Stepwise substitutions in a nanobody against a TIR domain-containing protein

The target is the CD-NTase-associated protein 12/Pycsar effector protein TIR domain-containing protein from Candidatus Curtissbacteria.

Target sequence: MIYITSTIHHSWNRKFNAKLCEALEKRGIKVYLPQRDTIQDKKIIFKQNHRVISRVKAVLAIAINESPNWGVEIGFSYGIGKKVIALTQARHEIPLMAKSMFSEVLEVKDPNNIKEYIDRLVKIIPQDN

Starting nanobody, numbered sequentially along the chain: QVQLQESGGGLVQPGGSLRLSCAASGSTLINHNLGWYRQVPGKERELVATISYDGDTYFADSARGRFTISRGNAKNTVYLQMNNLKPEDTAVYYCWSNDRSRPDIDTWGQGTQVTVSS

In silico complex, binder last:
């Protein structure tokens, strides 16, 4: 199972996160998508997301329209020894501290063209069998 | 669209127990996040307990250690076992569900009254 960390403060990211999640799940990847899977209660959100990150194989970071919470989740994931994989349109624009925590970076010309890069993305995601 | 119906509320003495049930119709609950909220008149609806689609449970501090939550997916039902009830537990209890296919839409039952009094 992988955890997707992406901002939800930008409408593009909310729509993209859902489409990417669907594409990964069609390829047999178990995905945790916080906007879908986390109970949206202020008393639960942190506990649930934190617990799930602690048990996933890897974190997939959407390095597009970065937010503070995105950075916090990457820092936590790296700090507990989780593999962090990034998807970006512009590698040189990724914040230095976050970029230094990524084990893999997939840079794509058009993030919306998921069919073009999904096979490459699946190959770099760790499988838990 | 899922529809929720609570049952099992009533009057109970302090220290007693109640089991609330919530039956769903119109859709299966297997991929839903589920829970129980409660409301005292004049106050905001507050979380009591939740059970995620994958079985993780969360409890409010007031419920932890006294209440348990479970799901009967074959019976399309969610349960709240309430033990060692206190007068402060007196409220209307609402079943809650969130379908992960439509995560911005919450569904609520009509509520069941729980009254803890001697």

All structures here are computer models, and every effect on binding is predicted from them rather than measured.

The first step is N33S+S52R+D56N+P103D. The nanobody's N33, in CDR1, hydrogen-bonds to the backbone of target D37 and rests against I39. In CDR2, S52 grazes target Q48 and D56 forms salt bridges with R51 and R55, while P103 in CDR3 leans on R36. The predicted verdict is destabilizing for binding, so the starting design remains the current lead. The variant has no reliable placement. Neutralizing D56 may sacrifice useful charge pairing, but any of the four substitutions could be responsible.

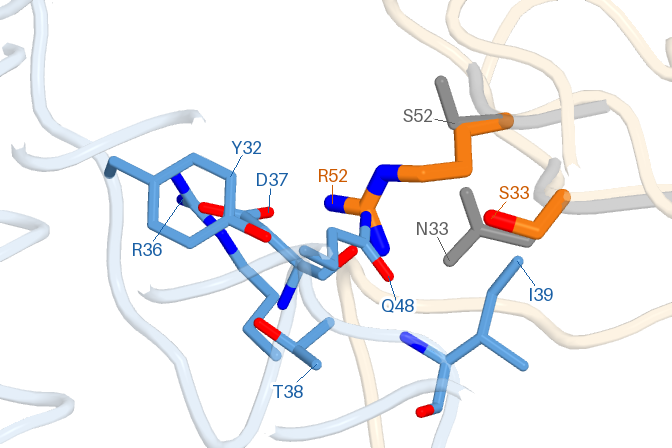
N33S and S52R overlaid on the earlier pose, with old side chains in gray, new ones in orange, and target residues including D37, I39 and Q48 in blue. Here and below, any dashes link polar atoms that lie close in one sampled model; the description keeps to bonds found in a majority of the models.

Next comes Y53R+Y58I+W96F+R100K. In CDR2, Y53 lies against target D37, and Y58 against I44 and Q48. In CDR3, W96 contacts target I39, and R100 forms a salt bridge with D37 while sitting near the like-charged R36. The predicted call is reduced binding, and the set is dropped. No dependable pose emerges. Removing or shrinking three aromatic side chains plausibly costs packing surface.

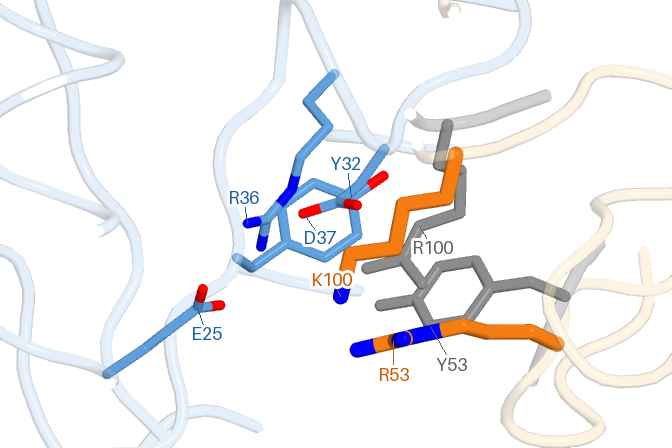
R100K and Y53R with target Y32, R36 and D37.

Step 3 is N33H, at the asparagine that touches target I39 and the backbone of D37. The short version is likely better binding, and this variant becomes the current lead. H33 hydrogen-bonds to the backbone of target R36 instead and packs against both D37 and I39. Elsewhere, nanobody Y58 gains target K43, and P103 eases away from R36. The histidine ring may help by covering more surface while still reaching the backbone.

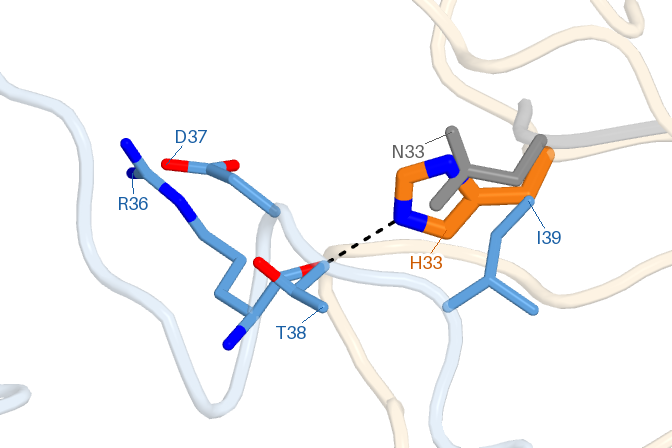
N33H beside target R36, D37, T38 and I39.

Step 4 makes S52V+D56R+T57V+Y58F, all in CDR2. S52 brushes target I39 and Q48, D56 pairs with R51, T57 just reaches R51, and Y58 lies along K43, I44 and K47. In silico, affinity declines sharply relative to the current lead, which stays. The model cannot place the variant with confidence. An arginine at 56 would face target R51 and R55, so repulsion is a reasonable suspect, though it is not tested alone.

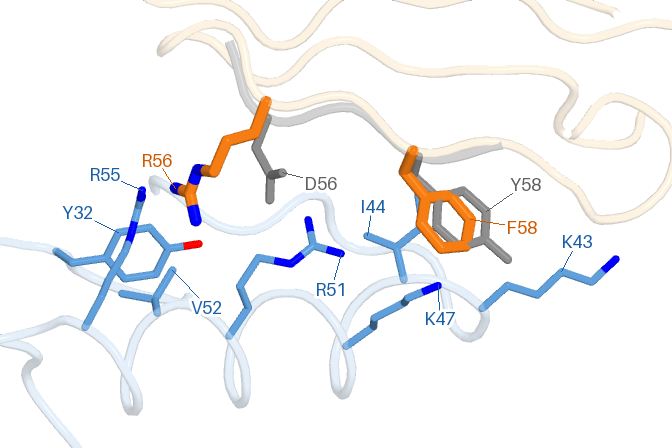
Y58F and D56R overlaid on the earlier pose, near target I44, K47, R51 and R55.

Step 5 is S52T, at the serine that lightly touches target I39 and Q48. In the model, it appears to impair binding severely and is set aside. No trustworthy pose results. Threonine adds only a methyl group, and the serine's faint contacts do not explain so large a loss.

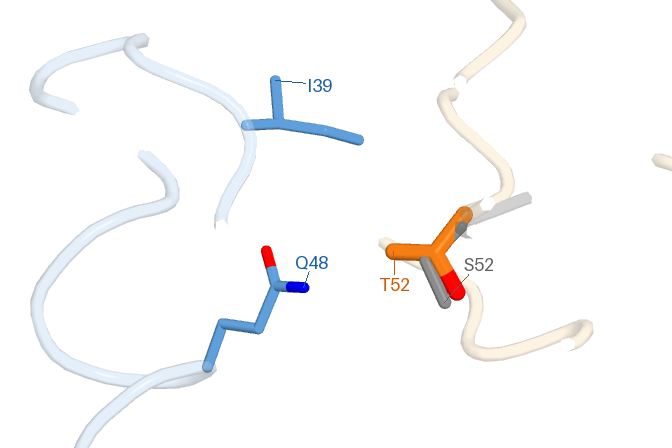
S52T with target I39 and Q48.

Step 6 is Y58F, at the tyrosine lying along target K43, I44 and K47. Its computed effect on binding is essentially null, and the current lead keeps Y58. Phenylalanine meets the same residues, suggesting that the ring does the packing and the hydroxyl adds little.

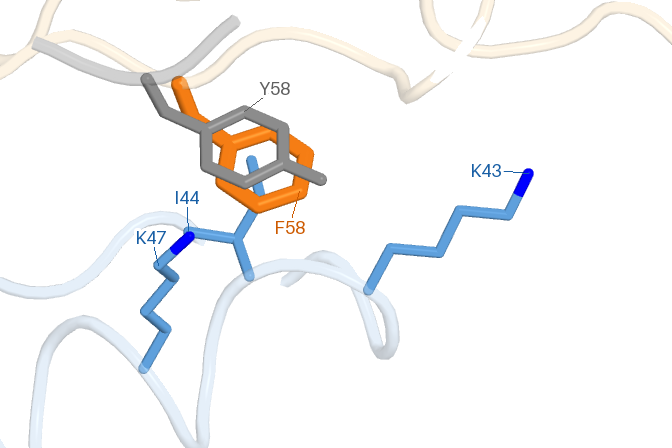
Y58F against target K43, I44 and K47.

Step 7 is R100S. This CDR3 arginine forms a salt bridge with target D37 and presses against R36 despite their shared charge. The predicted verdict is strongly destabilizing, so R100 stays. The serine variant finds no convincing pose. Serine has neither the charge nor the reach of arginine, and the lost salt bridge and packing probably outweigh any relief from repulsion.

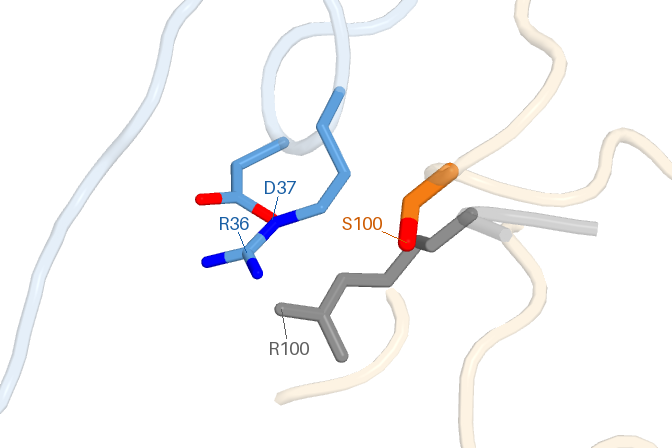
R100S overlaid on the earlier pose, beside target R36 and D37.

Step 8 combines T50E+S52M+Y53D+P103V. In CDR2, T50 sits against target I39 and I44, S52 skims I39 and Q48, and Y53 rests on D37. P103 has only glancing contact with target Q35 and R36. The predicted call is greatly reduced binding, and the set is discarded. Its placement is uncertain. A glutamate against two isoleucines and an aspartate beside target D37 both look chemically unsuitable, but their effects cannot be separated.

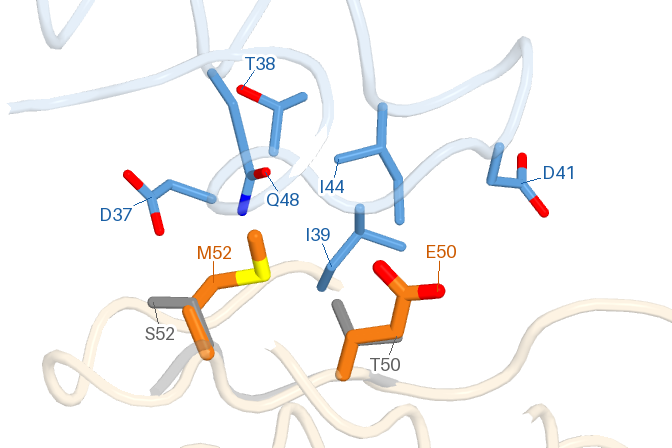
T50E and S52M overlaid on the earlier pose, with target I39, D41, I44 and Q48.

Step 9 combines H33N+S52T+Y53W+P103Y. H33 touches target D37, I39 and the backbone of R36. S52 grazes I39 and Q48, Y53 rests on D37, and P103 skims Q35 and R36. The expected result is better binding, and all four substitutions enter the current lead.

N33 restores the hydrogen bond to the backbone of target D37, and T52 touches as lightly as serine did. W53 spreads over target Y32 and D37, while Y103 packs against L33, Q35 and R36. Nanobody D56 regains target R55, and Y58 trades K43 for Q48 and R51. The larger rings plausibly add useful surface, although no substitution can take sole credit. S52T was very damaging alone in the model, so its effect seems to depend on the surrounding residues.

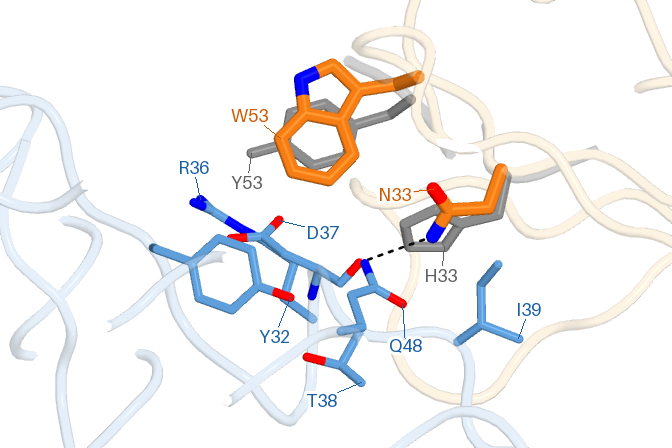
H33N and Y53W with target Y32, R36, D37 and I39.

Step 10 is I30S, at a CDR1 residue with no lasting target contact. In silico, affinity is on par with the current lead, which retains I30. Serine makes no steady contact either, consistent with a position outside the interface.

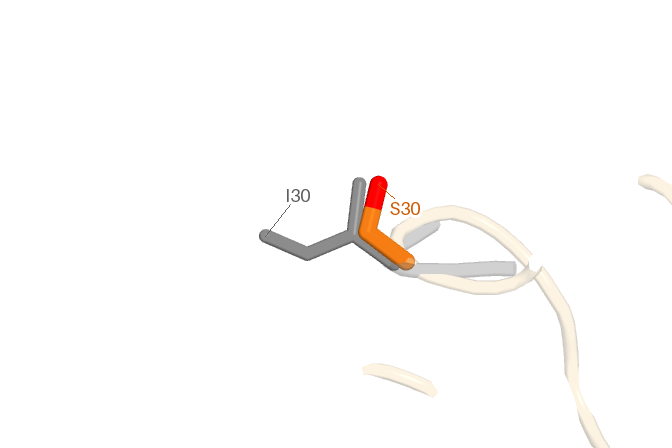
I30S, with no target residue near enough to draw.

Step 11 is N33D+T52S+R100A+Y103P. N33 touches target I39 and the backbone of D37, and T52 brushes I39 and Q48. R100 pairs with target D37, and Y103 covers L33, Q35 and R36. The set appears to impair modelled binding severely and is dropped. No reliable pose is found. Losing R100 echoes step 7, while the missing tyrosine and a new negative charge near target D37 may add to the cost.

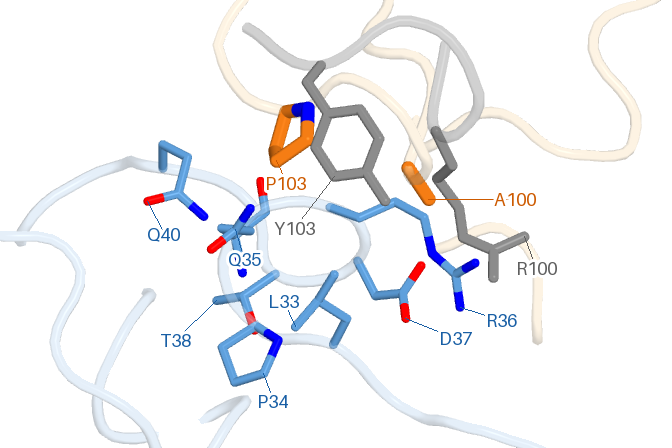
Y103P and R100A overlaid on the earlier pose, near target L33, Q35, R36 and D37.

Step 12 is D56G+Y58F+Y103G+D104R. D56 pairs with target R51 and R55, and Y58 lies along I44, K47, Q48 and R51. In CDR3, Y103 covers target L33, Q35 and R36, and D104 forms a salt bridge with R14. The computed effect on binding is highly unfavorable, so the current lead stands. The variant cannot be placed dependably. Likely causes include losing both aspartates, setting an arginine opposite target R14, and stripping away the ring at 103.

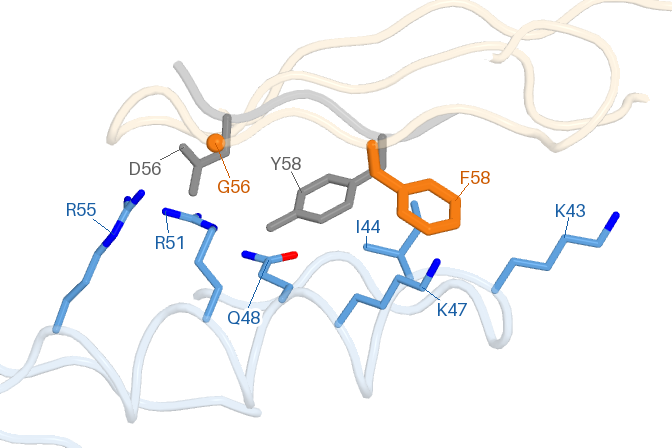
Y58F and D56G with target I44, K47, Q48, R51 and R55.

Step 13 applies Y58F alone to the current lead, where the tyrosine contacts target I44, K47, Q48 and R51. The predicted verdict is neutral, and Y58 is kept. F58 preserves those contacts, and nanobody D54 gains a salt bridge with target R55 without a clear benefit. The hydroxyl again seems dispensable, which points to the other substitutions as the trouble in steps 4 and 12.

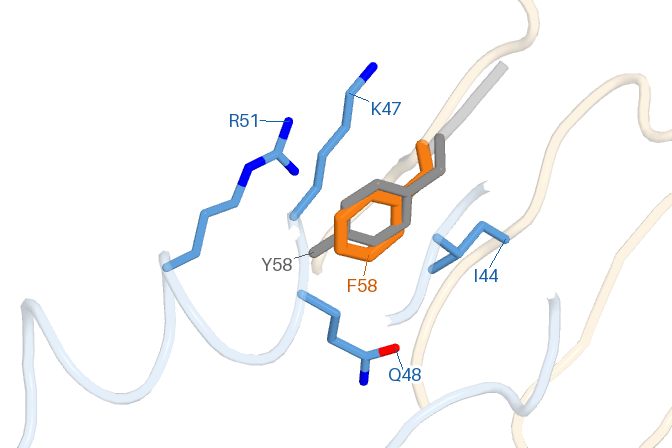
Y58F against target I44, K47, Q48 and R51.

Step 14 is R102N, at a CDR3 arginine with no persistent target contact. The predicted call is greatly enhanced binding, and the variant becomes the current lead. N102 has no steady contact either, but nanobody R100 now packs against target R36, and Y103 hydrogen-bonds to Q35. The benefit is probably indirect: the loop may settle better, or removing a positive charge may ease its approach to an arginine-rich surface.

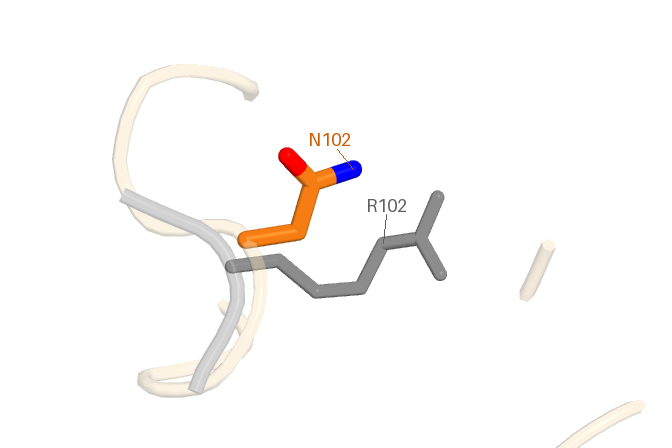
R102N, with no target residue within drawing distance.

Step 15 is N98E, at a CDR3 asparagine that only grazes target R36. The short version is likely much worse binding, so N98 stays. The variant lacks a credible pose. Glutamate might seem a natural partner for R36, and the contacts do not explain the loss. It could disturb the loop or be repelled by nearby target D37.

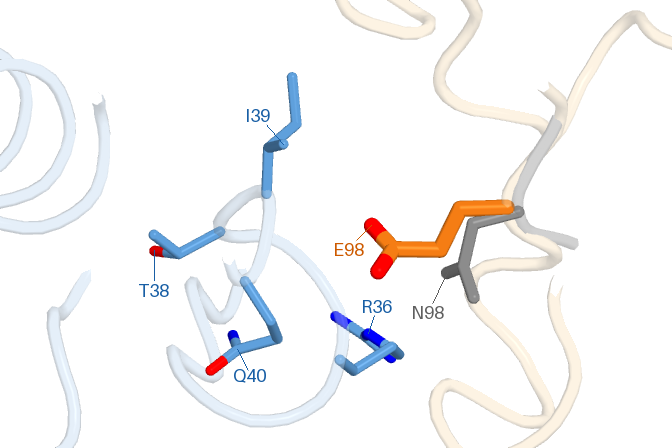
N98E overlaid on the earlier pose, near target R36, T38, I39 and Q40.

The best design overall comes from step 14. It carries S52T+Y53W+R102N+P103Y relative to the start, with position 33 back at asparagine. Its predicted binding is far better than the starting design's, and its interface is modelled with confidence.

Final sequence: QVQLQESGGGLVQPGGSLRLSCAASGSTLINHNLGWYRQVPGKERELVATITWDGDTYFADSARGRFTISRGNAKNTVYLQMNNLKPEDTAVYYCWSNDRSNYDIDTWGQGTQVTVSS

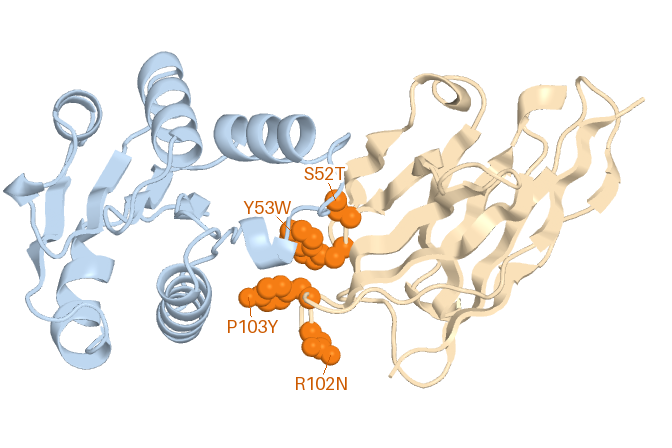
The final complex, with the target in pale blue, the nanobody in pale orange, and side chains that differ from the start as orange spheres.

The predictions favor a binder that covers the target's stretch from Y32 to I39. That means a hydrogen-bonding asparagine or histidine at nanobody position 33, arginine at 100 to pair with target D37, and large aromatics at 53 and 103, though those two rings were only introduced together. Asparagine is strongly preferred to arginine at 102, despite making no steady contact.

The modelled interface also covers target I39 and I44 with the uncharged nanobody residues L47, T50 and W96, while framework Y37 hydrogen-bonds to target D41. Nanobody position 58 takes tyrosine or phenylalanine equally well against target I44 and the helix bearing K47, Q48 and R51. Aspartates at 56 and 104 complement target R51, R55 and R14, although neither was changed alone.

The predictions argue against shortening nanobody R100, putting glutamate at 98, or changing 52 without regard to its neighbors. Less directly, they discourage removing those aspartates or placing acidic side chains against target D37 and the two isoleucines. Although this surface is rich in arginine, negative charge seems to suit it only in particular places.